An arginine on a strand of CopC, a copper resistance protein from Pseudomonas, stands out in this site: a nanobody meets it with aromatic, aliphatic and acidic side chains at once. Every structure and outcome here reflects a model's prediction, and none comes from the bench.

The target: MAIVGLMIGLMIGRLTTPEPLELQQVEPAADGLVVWFNDEPKLHGEHIDGTVALLFDAQGKAANGQLKVNGKDVNWRIRKTDAGLLLNLVAARPLRGEWSGAEVDGRWRLEIHLQEQ

The starting nanobody: QVQLVESGGGSVQAGGSLRLSCVASGDTSSIEALGWFRQAPGKEREGVAALFTEDGVTYYADSVKGRFTVSLDNAKNTVYLQMNSLKPEDTALYYCAAAVKEVFNPFKASEYNYWGQGTQVTVSA

In silico complex, binder last:
């Protein structure tokens, strides 16, 4: 009784213990990015001087890469800041972005769709 | 204060190569981004290439991608622009620029706080 009850309690504690909110994965997509988090982060997005900037209240590693929008390169860069993770998307021509998220298989999937202005 | 001095400009035939150098001095530890810009007669100044000092991430204008390479030698406080497969359209006065604040659009001249005098690149057909 006590041993089984303790094991069940430990399992429940592990299943319900909050994890730090983390960026897990960045995937290029046909017209933008897909960004994965273990849970939904607070997010602030802006269009700044023809770039797209998204600030996430989350932890994660710095990273960078490229993708194509209409055959043209777009650079994405993630860096840590005192305010969170900053994702900046830049091309030689001005960009606009739209983003939307949903829960998928117990994780948060954020789609970012880009177009040239 | 940051001072920037470019060198390495000159005349070459199309298909040739040049390497531009930009030596930074002063408060170089405050530099967050280094950029190369160019201005042809009668045209607006345009961003060509940029490098972020924290993580070494580089950006290139579409017109020079695959032909130009920006790099940084921290020991010499020198940023380089290697220009290969040069075209007459690359003829311009080339400027080095430094930003000491957060940069969102590395191709936009208003993001940069300090500028060099420029070095002329001329590419003949």
């Amino acid at each position: 009784m006590a041993i089984v009850g303790l094991m069940i309690g430990l399992m429940i504690g592990r299943l319900t213990t909050p994890e730090p909110l983390e960026l897990q994965q960045v995937e290029p997509a046909a017209d933008g990015l897909v960004v994965w988090f273990n849970d939904e982060p607070k997010l602030h997005g802006e269009h700044i001087d023809g770039t797209v900037a998204l600030l996430f209240d989350a932890q994660g590693k710095a990273a960078n890469g490229q993708l194509k929008v209409n055959g043209k390169d777009v650079n994405w860069r993630i860096r840590k800041t005192d305010a969170g993770l900053l994702l900046n998307l830049v091309a030689a021509r001005p960009l606009r972005g739209e983003w939307s998220g949903a829960e998928v298989d117990g994780r948060w999937r954020l789609e970012i769709h880009l177009q040239e202005q | 204060q940051v001072q920037l001095v470019e060198s390495g400009g000159g005349s070459v035939q199309a298909g040739g190569s040049l390497r531009l150098s930009c030596v930074a001095s002063g408060d170089t530890s405050s530099i967050e981004a280094l950029g190369w810009f160019r201005q042809a007669p009668g045209k607006e100044r345009e961003g060509v290439a940029a490098l972020f000092t924290e993580d070494g991430v580089t950006y290139y204008a579409d017109s020079v991608k695959g032909r130009f390479t920006v790099s940084l030698d921290n020991a010499k406080n020198t940023v380089y622009l290697q220009m290969n497969s040069l075209k007459p359209e690359d003829t311009a006065l080339y400027y080095c620029a430094a930003a000491v604040k957060e940069v969102f659009n590395p191709f936009k001249a208003s993001e940069y706080n300090y500028w060099g005098q420029g070095t002329q690149v001329t590419v003949s057909a």

Numbering runs sequentially along each chain, with no antibody scheme. That arginine, target R77, faces the binder's CDR2. CDR3 covers the acidic target D49 and nonpolar surface at target I48, V90, A91 and A92. Each mutant is made from and compared with the incumbent, the best binder so far.

## N105D

What happens when N105D puts an acid in CDR3? The predicted loss is large. Binder N105 hydrogen-bonds to the backbone of target D49 and rests against target T51, whereas the mutant cannot be placed reliably. Aspartate has a similar shape, but it cannot donate that bond, and target D49 probably repels it.

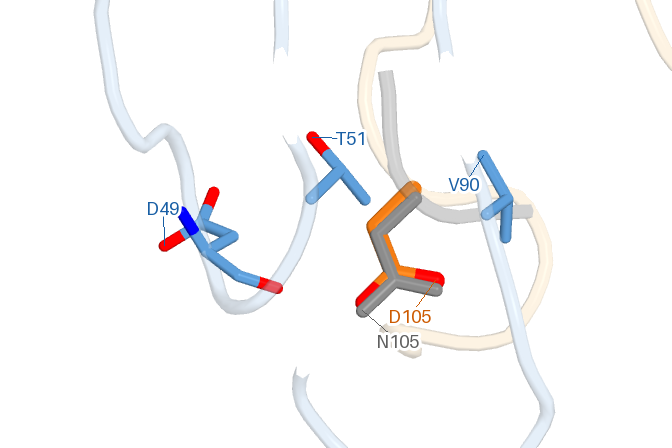
N105D laid onto the earlier pose near target D49, T51 and V90, with the old side chain gray, the new one orange and target residues blue. Only one of the repeated predictions is pictured each time, with dashes for its possible hydrogen bonds; a bond that most other predictions lack is treated as absent in the text.

## N105Y and P106M

How does CDR3 take the bulkier pair N105Y and P106M? This mutant ranks far lower. The original residues engage target D49, T51 and V90, but no dependable binding arrangement emerges for their replacements. Crowding, a lost hydrogen bond or a looser loop could each be responsible.

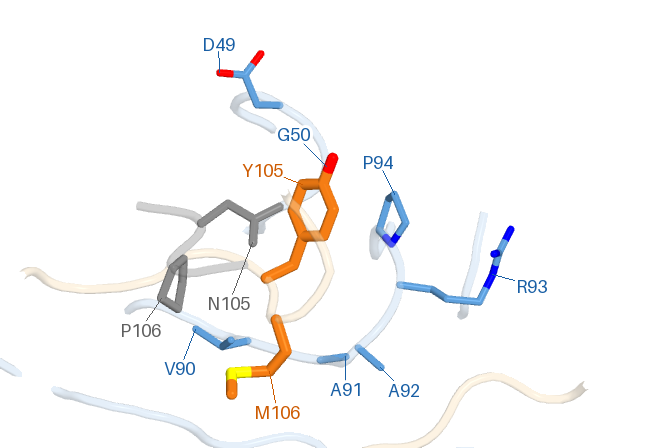
N105Y and P106M near target D49, G50 and V90 through P94.

## F107I

Does F107I, trading a CDR3 ring for a branched chain, help or hurt? Its predicted effect is negative. Binder F107 lies across target V90, A91 and A92, while isoleucine only grazes the two alanines. This patch seems to need a broad side chain as well as a nonpolar one.

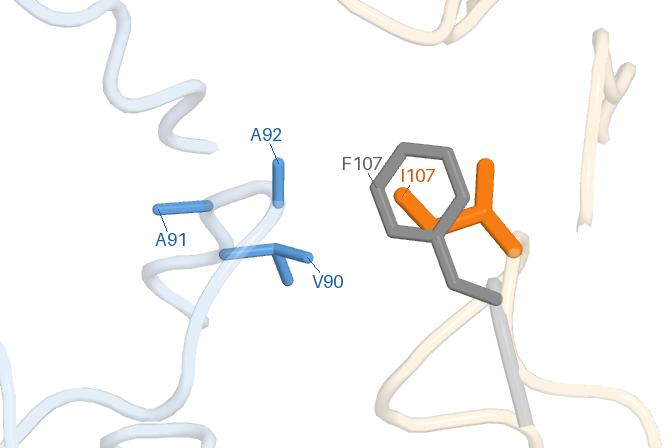
F107I beside target V90, A91 and A92.

## N105D and P106A

What if N105D comes with P106A? The pair is computed to be highly unfavorable. Contacts with target D49, T51 and V90 give way to an uncertain placement. Since N105D does this alone, we learn little about the alanine.

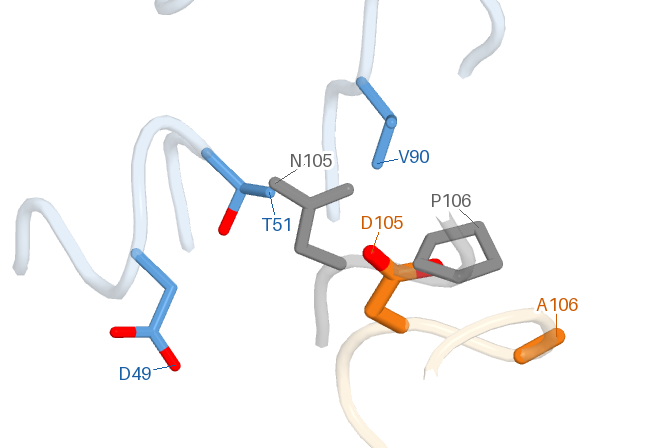
N105D and P106A with target D49, T51 and V90.

## E111Y

Where does E111Y, farther along CDR3, land? It ranks higher and becomes the incumbent. The glutamate holds a negative charge close to target D49, whereas tyrosine leans on that aspartate and hydrogen-bonds to it. Relief of repulsion is a likely reason, and the new contacts may contribute.

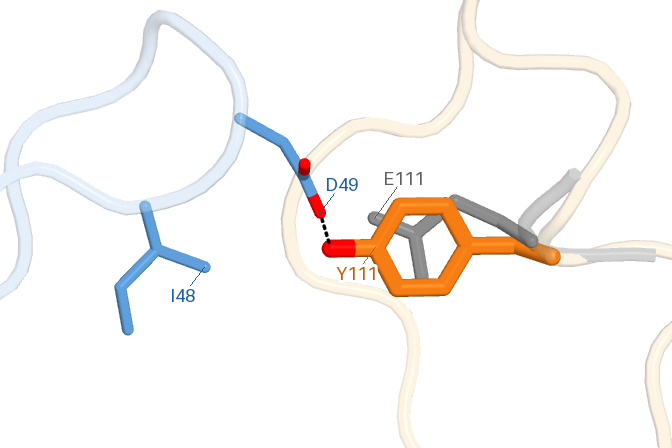
E111Y near target I48 and D49.

## P106W

What comes of placing the largest side chain in CDR3 with P106W? The result is a predicted loss. Proline sits against target V90, but tryptophan merely brushes target N75 and V90. CDR2 contacts shift too: binder V57 leaves target R77, and binder Y59 trades target V90 for R77. The bulk may unsettle the wider fit.

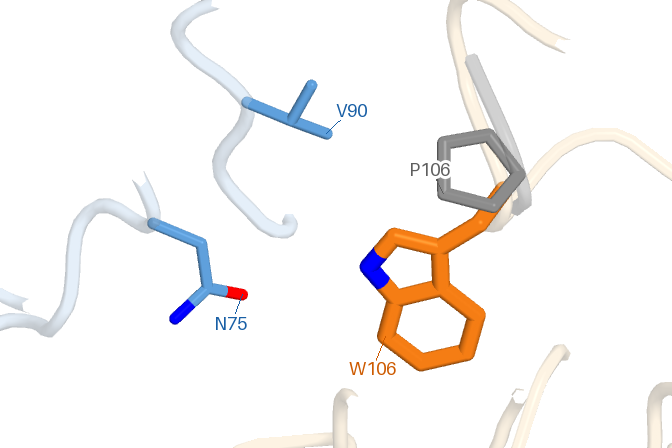
P106W beside target N75 and V90.

## F52W and F104M

How do F52W in CDR2 and F104M in CDR3 fare together? The mutant is inferior by the score. Tryptophan lies against target R77 just as phenylalanine does, while methionine keeps target I48 but gives up target A53. That lost contact might matter, though the two edits cannot be judged separately.

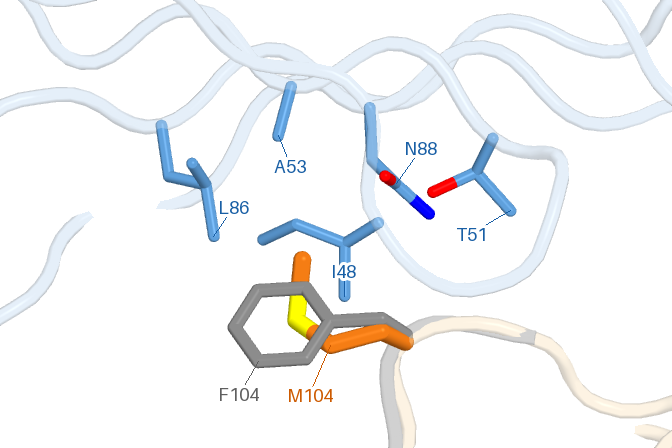
F104M among target I48, T51, A53, L86 and N88.

## F104L and Y111S

What follows when F104L and Y111S shrink two CDR3 side chains? There is a predicted gain, and both edits pass into the new incumbent. Leucine keeps target I48 and exchanges target A53 for N88. Serine drops tyrosine's hold on target D49 and finds no lasting partner. Elsewhere, binder D62 gains a hydrogen bond to the backbone of target D73, and binder E102 settles against target R79.

Neither edit can claim the credit alone. Still, tyrosine's contacts appear dispensable, which suggests that the useful feature at binder position 111 is the absence of negative charge.

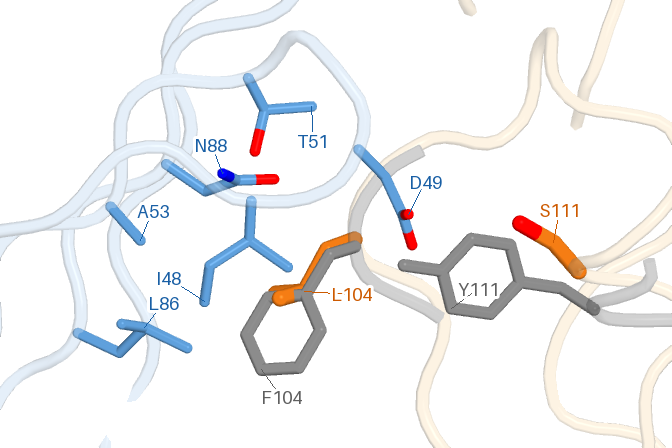
F104L and Y111S with target I48, D49, A53 and N88.

## P106K

What does a positive charge do in CDR3, as in P106K? The predicted effect is strongly negative. In this incumbent the proline only skims target V90, yet with lysine the binder has no trustworthy placement. So light a contact hardly explains the drop; proline's rigid ring may instead be shaping the loop.

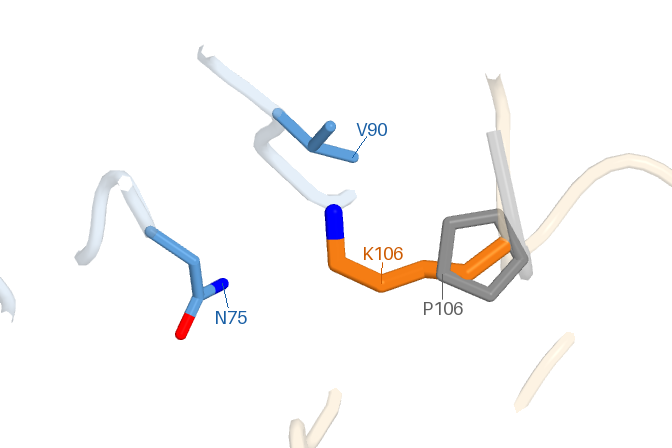
P106K laid onto the earlier pose, near target N75 and V90.

## P106W and F107Y

And if P106W is paired with F107Y? The mutant ranks far below the incumbent. Tryptophan replaces a faint touch on target V90 with a hydrogen bond to target N75, and tyrosine retains the contacts with target V90, A91 and A92. However, binder V57, Y59 and D62 lose their packing against target R77, V90 and K72, respectively. The first two losses also accompany P106W alone, which points to the tryptophan without clearing the tyrosine.

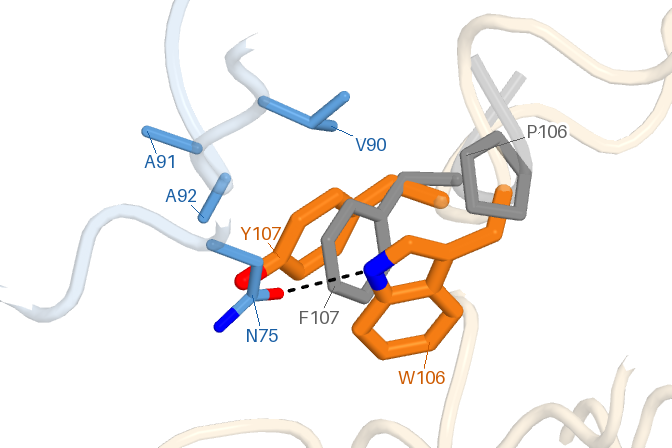
P106W and F107Y with target N75, V90, A91 and A92.

## V57G and L104F

Suppose V57G removes a CDR2 side chain while L104F restores a CDR3 ring: what then? The combination is computed to be unfavorable. Glycine forfeits valine's contacts with target N64 and R77, and phenylalanine returns from target N88 to A53. Binder T58 gains a backbone hydrogen bond with target N75, but binder D62 and K65 lose their hydrogen bonds to target D73 and Q66. Either edit could carry the cost.

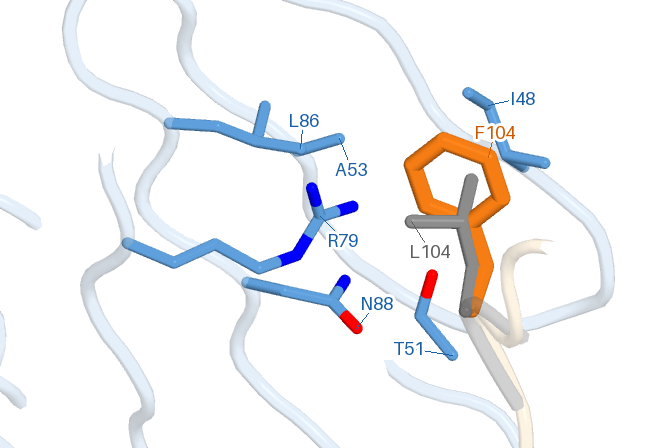
L104F among target I48, A53, R79 and N88.

## D55P

How does CDR2 respond to the proline of D55P? It suffers a large predicted loss. The aspartate forms a salt bridge with target R77, while proline scarcely reaches target N64. Binder V57 also leaves target R77, binder L104 leaves target N88, and binder D62 loses its bond to target D73. Both the missing charge and a constrained backbone may be at work.

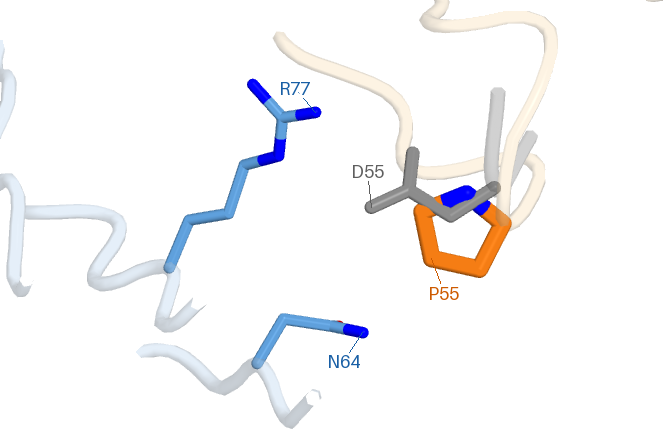
D55P near target N64 and R77.

## Y59N and E102D

What do the shorter side chains of Y59N in CDR2 and E102D in CDR3 bring? The ranking is essentially unchanged, so the incumbent stays. Asparagine keeps target N75 but lets go of target V90. Aspartate preserves the salt bridge to target R79 without glutamate's packing. The retained contacts may be the ones that count, unless the edits offset each other.

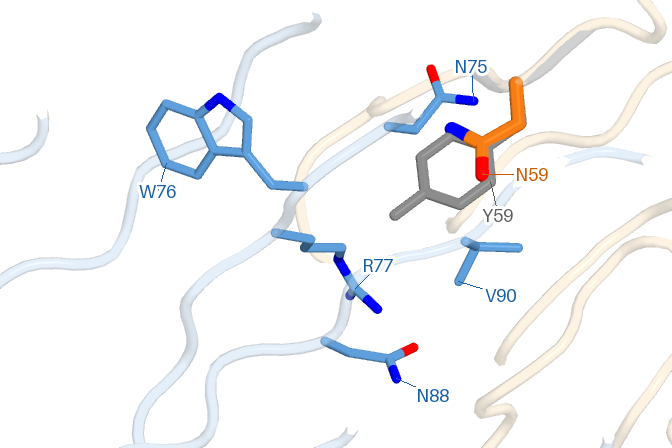
Y59N with target N75, W76, R77, N88 and V90.

## F52Y

Which way does one added hydroxyl in CDR2, F52Y, move the design? It ranks lower. Both rings rest against target R77, so the contacts offer no explanation.

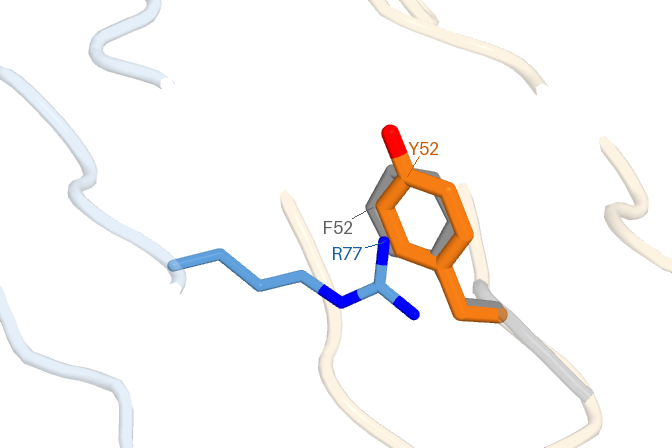
F52Y beside target R77.

## V57Q

What about a longer, polar CDR2 residue, V57Q? By the score, it is inferior. Glutamine keeps target N64, leaves target R77 and hydrogen-bonds to the backbone of target W76. Binder E54 gains a salt bridge to target R77 and binder T58 a backbone bond with target N75, while binder D62 loses its bond to target D73. Polar groups must shed water to pair up, so the new bonds may not repay the lost packing.

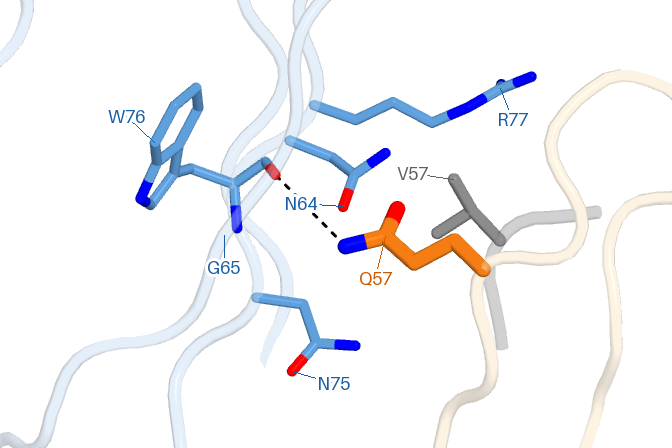
V57Q near target N64, N75, W76 and R77.

## F107R

How does F107R, swapping a CDR3 ring for a charge, compare? It is computed to be very unfavorable. Like phenylalanine, arginine covers target V90, A91 and A92, and it adds a hydrogen bond to the backbone of target A91. Binder D62, though, loses its packing with target K72 and its bond to target D73. Holding a charge against a nonpolar patch plausibly costs more than the new bond returns.

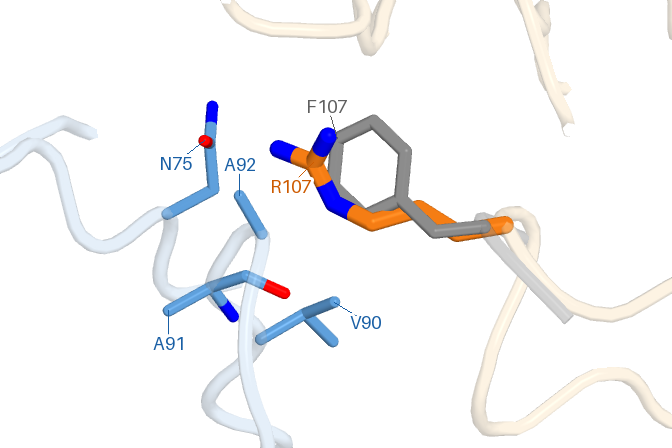
F107R with target N75, V90, A91 and A92.

## What CopC asks of a binder

The best design carries F104L and E111S relative to the start. It ranks far higher than the starting nanobody, and its interface is predicted with confidence.

Its sequence: QVQLVESGGGSVQAGGSLRLSCVASGDTSSIEALGWFRQAPGKEREGVAALFTEDGVTYYADSVKGRFTVSLDNAKNTVYLQMNSLKPEDTALYYCAAAVKEVLNPFKASSYNYWGQGTQVTVSA

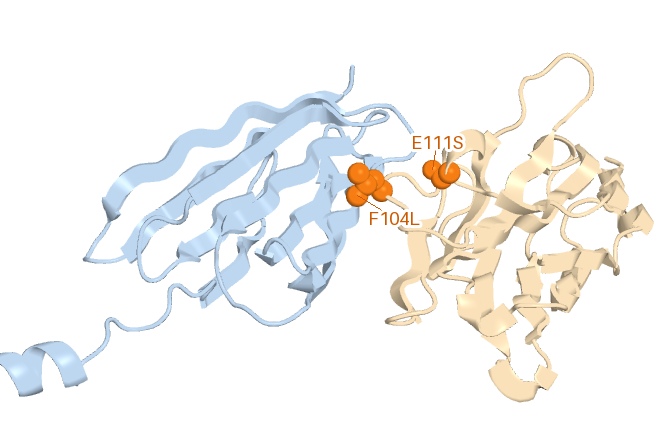
The final complex, with the target pale blue, the binder pale orange and the side chains from F104L and E111S as orange spheres.

Around target R77, the predictions favor phenylalanine at binder position 52, aspartate at 55 and a compact nonpolar valine at 57. An acid at binder position 102 pairs with target R79, and shortening it together with binder Y59 is tolerated. The framework's D62 and K65 meet target D73, though neither is tested directly.

In CDR3, the predictions favor asparagine at 105 to bond with the backbone of target D49, proline at 106, probably for loop shape, and phenylalanine at 107 across target V90, A91 and A92. Leucine at 104, against target I48, combined with a neutral serine at 111 is the highest-ranking pairing tried.

They disfavor acids near target D49, positive charge against the target V90 patch, and replacing the binder's P106 or D55. An extra hydrogen bond is no assurance of a predicted gain when packing elsewhere is lost.